# Redesigning a minibinder against a DnaA C-terminal domain

The target is a chromosomal replication initiator DnaA C-terminal domain-containing protein from an Ignavibacteriota bacterium. All structures and outcomes here are computed by a model, not measured in experiments.

Target sequence: MGVEQILDNLLKVNNIDSMDKLHLDDRRRQTSDIRHLACYFLKRNVGLSESQISKLMKRDRSTIYSSIKRAEELIEYDKDFNRLFNKMKVIL

Starting binder: MSDEEKVRAITREMFKAIREVFDENEDKDGDLSEEEWEKIREELAEVAREYFEKMEKQVAKAKDPEEREELQDAIDILNLLFRLVFGVPSQ

Structure prediction before any mutation:
Amino acid sequence: MGVEQILDNLLKVNNIDSMDKLHLDDRRRQTSDIRHLACYFLKRNVGLSESQISKLMKRDRSTIYSSIKRAEELIEYDKDFNRLFNKMKVIL
Amino acid sequence: MSDEEKVRAITREMFKAIREVFDENEDKDGDLSEEEWEKIREELAEVAREYFEKMEKQVAKAKDPEEREELQDAIDILNLLFRLVFGVPSQ
Repeated sequence: MGVEQILDNLLKVNNIDSMDKLHLDDRRRQTSDIRHLACYFLKRNVGLSESQISKLMKRDRSTIYSSIKRAEELIEYDKDFNRLFNKMKVIL
Repeated sequence: MSDEEKVRAITREMFKAIREVFDENEDKDGDLSEEEWEKIREELAEVAREYFEKMEKQVAKAKDPEEREELQDAIDILNLLFRLVFGVPSQ
């Protein structure tokens, strides 16, 4: 699955050694967090409207708004997501 | 221009190209079927793929190994996010 591979690569980039023992619920949560980050990136960095993001992601506009807010929290308060975003910013 | 600035310029050109795909479909956004939206997603994936190829070629020219690794990490993260968004199969 493309989503699971993205998650696996994200965990490797963040140097997390417990990926092979990850529970399914933990993996679903991390996948959801990555989806939030994607929404944030599309809005703030690419410059798409929430309506455009809604259509791309196949999710309601209200869900997109909530995802962007959640990603802002993750970037600020989760050291792994902050590090990931700062690495990406080099080329933005 | 530094290697970092060259890659960043390519990234910004990609973002502009992505926005232009939506601008070209502006008059149809409210009337597009799900099938038509899937074609737009495929077009966006093609645009992204072409620009990521340009980024990879530019990074290969970087002389400083530490800078090259930093740029490659950034490109890899951005590419992974785009694969999630556009629904491109991992296989």

The binder has 91 residues and three helices. Helix 1 runs past target Val46 and hydrogen-bonds to the backbone of the target's end, Val90 to Leu92. Helix 2 meets target Lys55, Leu56 and Lys58. Helix 3 covers a hydrophobic surface that includes target Leu37, Phe41 and Met88.

Each design adds mutations to the template, the best binder so far. Mutations always name binder positions.

## Design 1: D76E/L80I

Asp76 has no steady contact, and Leu80 rests on target Asn9. Does this variant bind more tightly than the template?

Prediction: No, binding is essentially unchanged. Glu76 grazes target Asn9, while Ile80 touches that residue and target Ile6. Both swaps preserve the original chemistry, which probably explains the tie. The template stays.

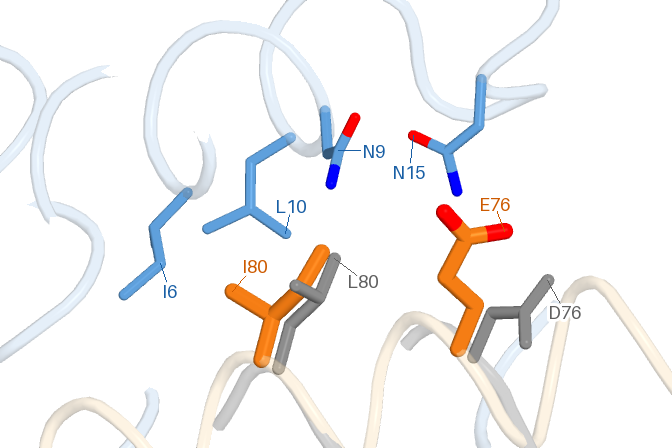
L80I and D76E near target Ile6, Asn9 and Leu10, with old side chains gray, new ones orange and target residues blue. In every panel, a dashed line is a polar contact in that particular model; the text counts only contacts that most of the models share.

## Design 2: E34Q/A74M/V85E

Glu34 forms a salt bridge with target Lys58, Ala74 touches target Met88 and Ile91, and Val85 meets target Leu42, Leu56 and Met57. Should we prioritize this variant?

Prediction: No, deprioritize it; binding falls. The bridge goes, Met74 contacts target Lys87 and Ile91, and Glu85 lies against target Ala38 and Met57. A charge among hydrophobic residues is a plausible cost, though the other mutations may contribute.

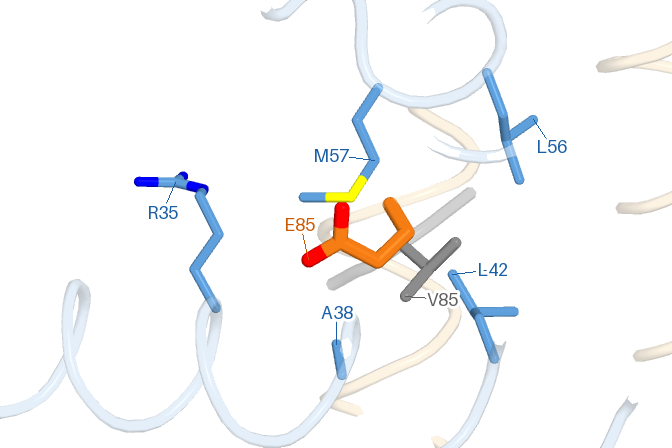
V85E among target Ala38, Leu42, Leu56 and Met57.

## Design 3: R19K/D76E

Arg19 hydrogen-bonds to the backbone of target Val46; Asp76 has no partner. Is this variant predicted to bind more strongly?

Prediction: No, it appears comparable. Lys19 trades the bond for contact with target Gly47, and Glu76 finds no steady partner. That hydrogen bond seems dispensable.

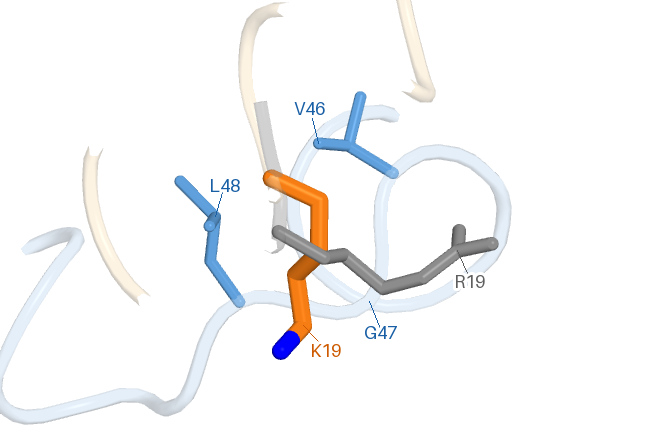
R19K beside target Val46, Gly47 and Leu48.

## Design 4: R19K/I77V

Arg19 bonds to target Val46, while Ile77 touches target Leu84, Lys87 and Met88. Does this pair tighten binding?

Prediction: No, binding is about the same. Lys19 again meets target Gly47. The shorter Val77 loses target Lys87 but keeps both hydrophobic partners, which may be enough.

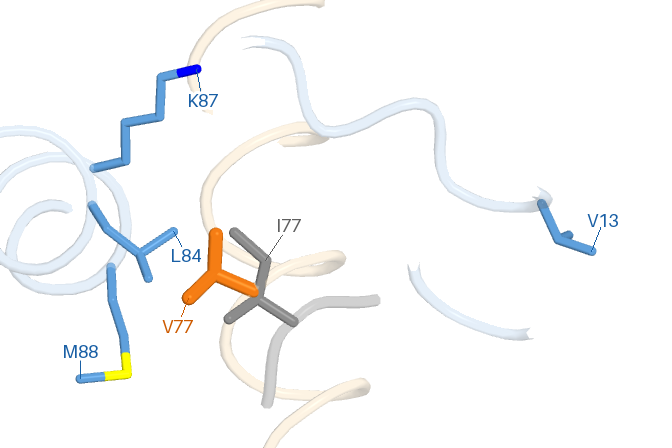
I77V with target Leu84, Lys87 and Met88.

## Design 5: W37M/E38A/L71I

Trp37 leans on target Lys55, Glu38 pairs with target Lys58, and Leu71 brushes target Val90 and Ile91. Does this variant deserve priority?

Prediction: No particular reason; binding is unchanged. Met37 reaches target Lys55 and Leu56, and Ile71 remains peripheral. Both salt bridges to target Lys58 disappear, suggesting that they add little or that new packing compensates.

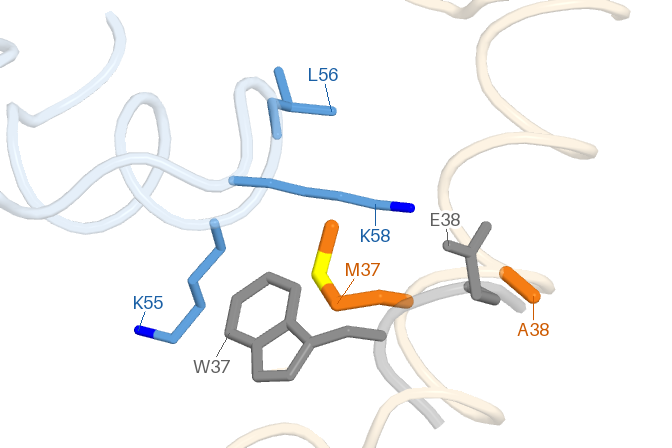
W37M and E38A near target Lys55, Leu56 and Lys58.

## Design 6: V7H/R8K/L84P

Val7 touches target Ile91. Arg8 bonds to the backbone of target Val90 and contacts target Ile91 and Leu92. Binder Leu84 meets target Ile6, Ile34 and Arg35. Is stronger binding expected?

Prediction: No, it appears to bind more weakly. His7 and Lys8 stay against the target's end, but the hydrogen bond at position 8 goes. Pro84 only skims target Ile6. Proline lacks a backbone NH and may disturb helix 3, although its effect is not isolated.

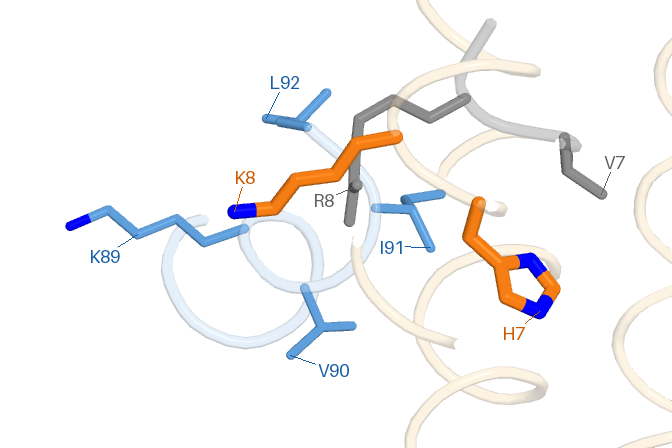
R8K and V7H alongside target Val90, Ile91 and Leu92.

## Design 7: F15W/I77M/L84W

Phe15 contacts target Phe41, Asn45, Val46 and Leu92. Ile77 sits by target Leu84, Lys87 and Met88, and binder Leu84 by target Ile6, Ile34 and Arg35. Does this variant bind more tightly?

Prediction: No, binding is essentially unchanged. Trp15 loses target Phe41, Met77 keeps the same partners, and Trp84 meets target Val3, Thr31 and Ile34. The extra bulk seems to rearrange packing without improving it.

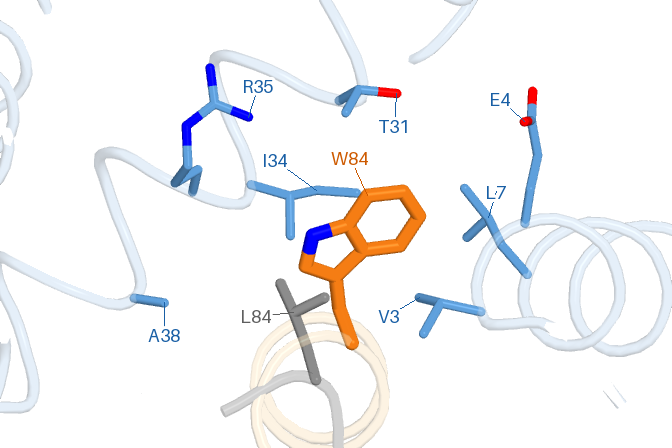
L84W near target Val3, Thr31, Ile34 and Arg35.

## Design 8: R8Q/D76E/S90L

Arg8 bonds to target Val90 and touches target Ile91 and Leu92. Neither Asp76 nor the loop residue Ser90 has a steady contact. Should we prioritize this variant?

Prediction: Yes, prioritize it; binding rises. Gln8 keeps the backbone bond and the contact with target Ile91, Glu76 grazes target Asn9, and binder Leu90 has no steady partner. These contacts do not explain the gain. D76E has appeared in ties, hinting at the other mutations. All three enter the new template.

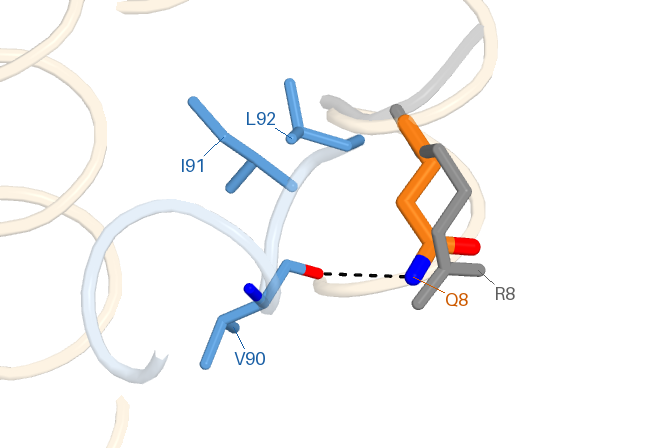
R8Q next to target Val90, Ile91 and Leu92.

## Design 9: E34D/A74I/L80M

In this template, Glu34 just reaches target Lys58, Ala74 touches target Met88 and Ile91, and Leu80 meets target Ile6, Asn9 and Leu10. Is this variant predicted to bind more strongly?

Prediction: No, it appears weaker. Asp34 has no partner, Ile74 adds target Lys87, and Met80 moves to target Leu7, Leu10 and Leu11. Gln8 loses its backbone bond. As in Design 2, a larger residue at 74 may crowd the target's last helix.

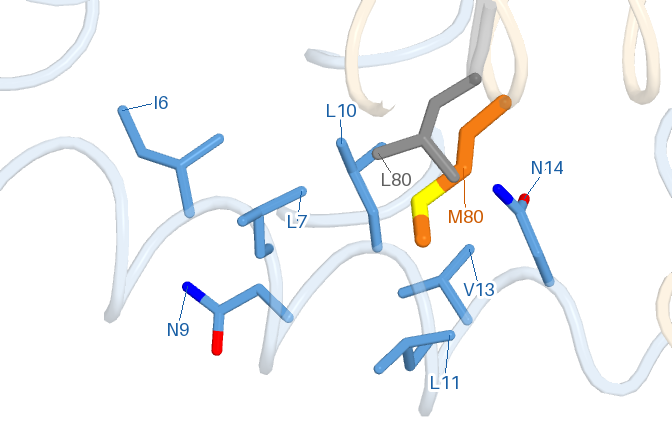
L80M among target Ile6, Leu7, Asn9, Leu10 and Leu11.

## Design 10: F15I/V85Y

Phe15 touches target Phe41, Asn45, Val46 and Leu92; Val85 touches target Leu42, Leu56 and Met57. Does this pair tighten binding?

Prediction: No, binding is about the same. Ile15 gives up target Leu92, and Tyr85 reaches target Ile34, Arg35, Ala38 and Met57. Position 85 seems to accommodate a large uncharged ring.

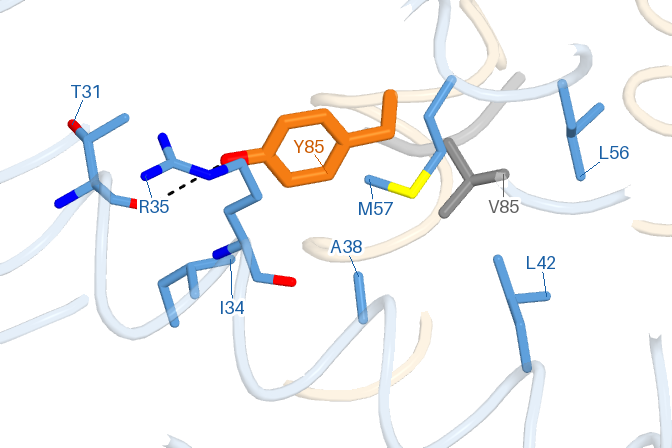
V85Y with target Ile34, Arg35, Ala38 and Met57.

## Design 11: E38M/L44V/L71A

Glu38 has no steady partner here, Leu44 brushes target Leu56, and Leu71 brushes target Val90 and Ile91. Does this variant deserve priority?

Prediction: No, deprioritize it; binding falls. Met38 and Val44 make no steady contact, and Ala71 stays marginal. The binder shifts, and Arg41 loses its bond to target Lys55. Trimming two leucines may weaken the binder's own packing.

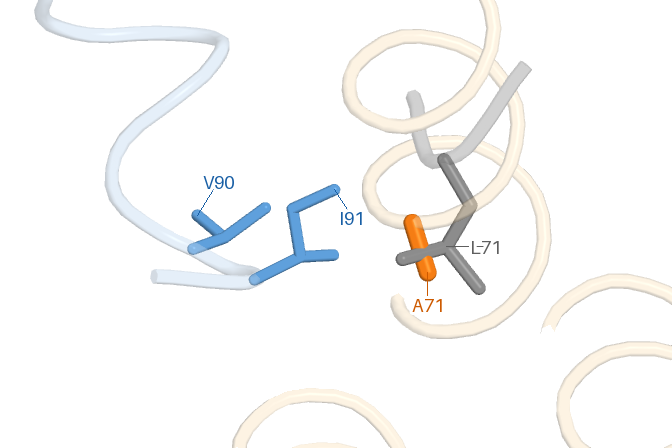
L71A near target Val90 and Ile91.

## Design 12: E4L/F15A

Glu4 lies against target Val90, and Phe15 against target Phe41, Asn45, Val46 and Leu92. Is stronger binding expected?

Prediction: Yes, it appears to bind more strongly. Leu4 gives target Val90 a hydrophobic neighbor, while Ala15 touches only target Val46. Arg19 gains packing against target Val46, and Arg41 a backbone bond to target Leu56. Less bulk at 15 may let the helices settle, but neither mutation is tested alone. This becomes the template.

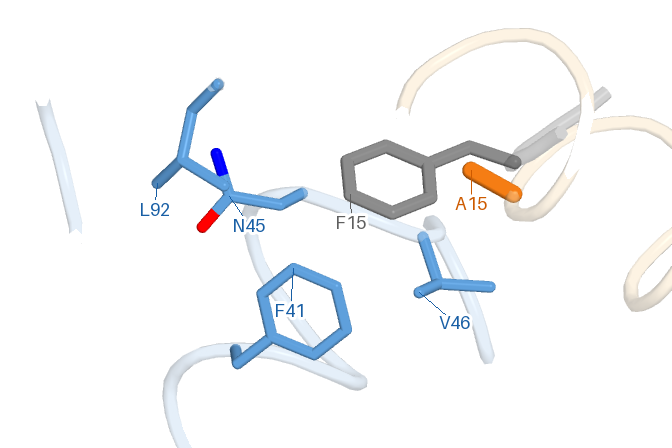
F15A facing target Phe41, Asn45, Val46 and Leu92.

## Design 13: T11F/E26K

Thr11 bonds to the backbone of target Ile91 and touches target Leu92; Glu26 skims target Gln52. Does this variant bind more tightly?

Prediction: No, binding is weaker. Phe11 contacts target Phe41, Asn45 and Leu92, and Lys26 has no partner. Phenylalanine cannot replace threonine's hydroxyl, and Arg12 also loses its bond to target Leu92. Losing those bonds probably outweighs the added packing.

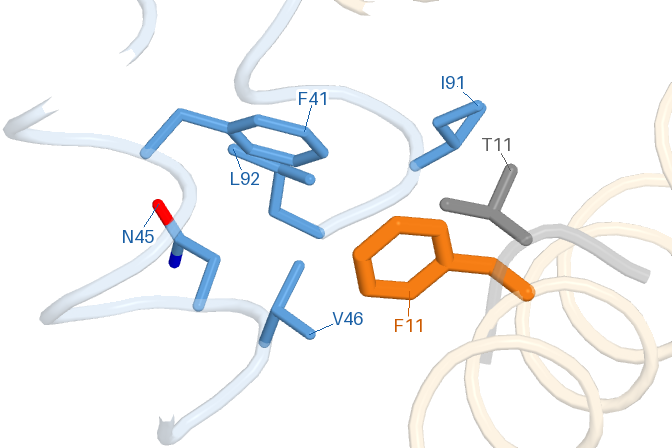
T11F among target Phe41, Asn45, Ile91 and Leu92.

## Design 14: L4V/F22Y

Leu4 touches target Val90, and Phe22 covers target Leu48, Gln52 and Leu56. Should we prioritize this variant?

Prediction: No particular reason; binding is unchanged. Val4 only grazes target Val90. Tyr22 gains a backbone bond to target Gln52 but loses target Leu56, possibly an even trade.

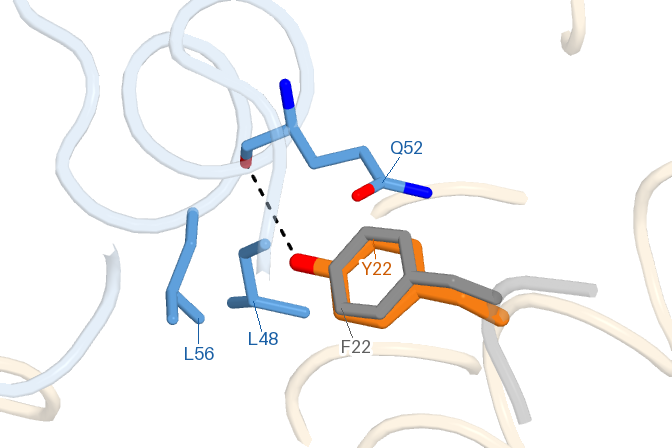
F22Y with target Leu48, Gln52 and Leu56.

## Design 15: R12Y/L81F/Q91F

Arg12 bonds to the backbone of target Leu92, and Leu81 nestles among target Leu37, Ala38, Phe41 and Met88. Binder Gln91 has no partner. Is this variant predicted to bind more strongly?

Prediction: No, it appears weaker. Tyr12 and Phe91 make no steady contact, while Phe81 adds target Ile34. The lost bond or crowding at 81 could be responsible.

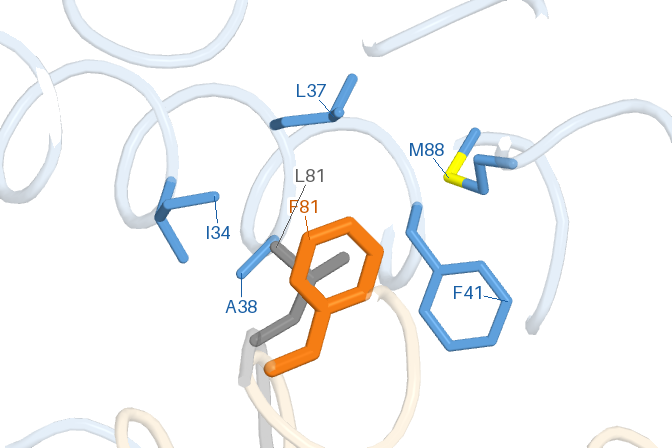
L81F among target Ile34, Leu37, Ala38, Phe41 and Met88.

## Design 16: V7P/R12D

Val7 touches target Ile91, and Arg12 bonds to target Leu92. Does this pair tighten binding?

Prediction: No, binding is weaker. Pro7 still meets target Ile91, but Asp12 loses the bond and the binder shifts. Proline may distort helix 1, and aspartate may be repelled by the target's terminal carboxylate.

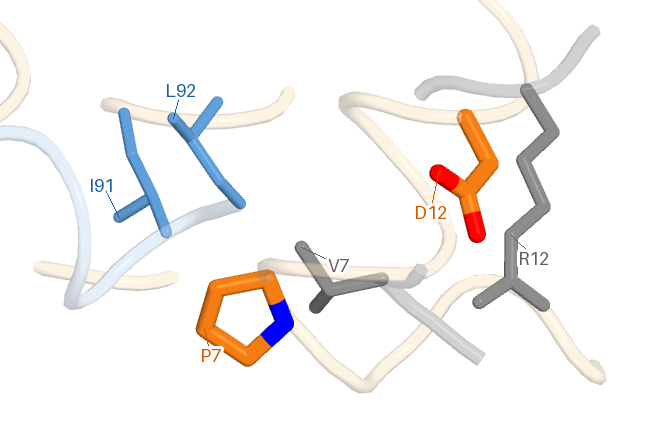
V7P and R12D near target Ile91 and Leu92.

## Design 17: L80M/L81Y

Leu80 touches target Leu10 and Ile34; Leu81 touches target Leu37, Ala38, Phe41 and Met88. Does this variant deserve priority?

Prediction: No, deprioritize it; binding falls. Met80 loses target Leu10, Tyr81 adds target Ile34, and Leu78 loses target Ile91. As in Design 15, a ring may fit poorly at 81, though L80M also featured in an earlier decline.

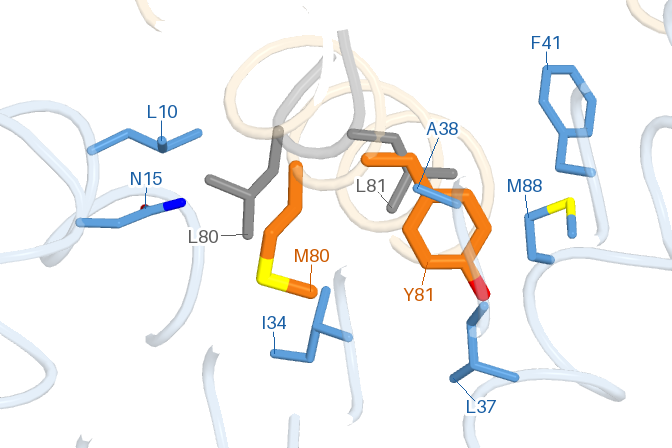
L81Y and L80M with target Leu10, Ile34, Leu37, Phe41 and Met88.

## Design 18: A15E/E70W/L78W

Ala15 touches target Val46, Glu70 touches target Val90, and Leu78 sits among target Phe41, Met88 and Ile91. Is stronger binding expected?

Prediction: No, it appears far weaker. Glu15 moves to target Asn45, and Trp70 stays by target Val90. Trp78 adds target Leu92 and a backbone bond to target Met88, but Arg12 loses its bond. Charge at 15 and crowding at 78 are plausible causes that cannot be separated here.

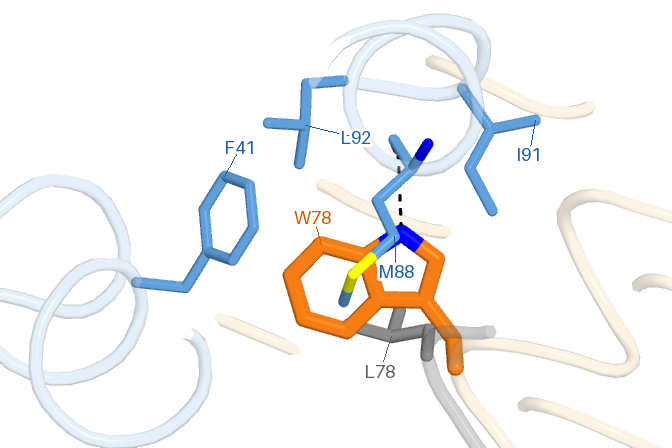
L78W among target Phe41, Met88, Ile91 and Leu92.

## The resulting binder

Design 12 is the best overall, carrying E4L/R8Q/F15A/D76E/S90L. It is predicted to bind more strongly than the start, with a confidently modelled interface.

Final binder: MSDLEKVQAITREMAKAIREVFDENEDKDGDLSEEEWEKIREELAEVAREYFEKMEKQVAKAKDPEEREELQDAIEILNLLFRLVFGVPLQ

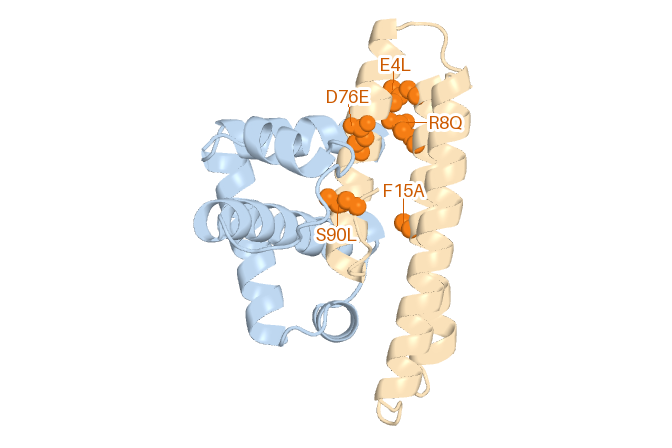
The final complex, with the target pale blue, the binder pale orange and side chains that differ from the start as orange spheres.

## What this target wants

The predictions favor a hydrophobic face on helix 3, with leucines at binder positions 78 and 81 against target Phe41 and Met88, and a small alanine at 74. Positions 77, 84 and 85 accept some variety in hydrophobic size.

On helix 1, they favor hydrogen-bond donors at 8, 11 and 12 (glutamine, threonine and arginine) for the backbone of target Val90 to Leu92. Leucine or valine at 4 works alongside alanine at 15, and an aromatic ring at 22 covers target Leu48. On helix 2, Arg41 holds the backbone of target Lys55 and Leu56, while the salt bridges to target Lys58 look optional.

Because mutations came in groups, the cautions are inferences. The predictions argue against helical prolines, acidic residues at 12, 15 or 85, larger side chains at 11, 74, 78 or 81, methionine at 80, and trimming Leu44 and Leu71 together.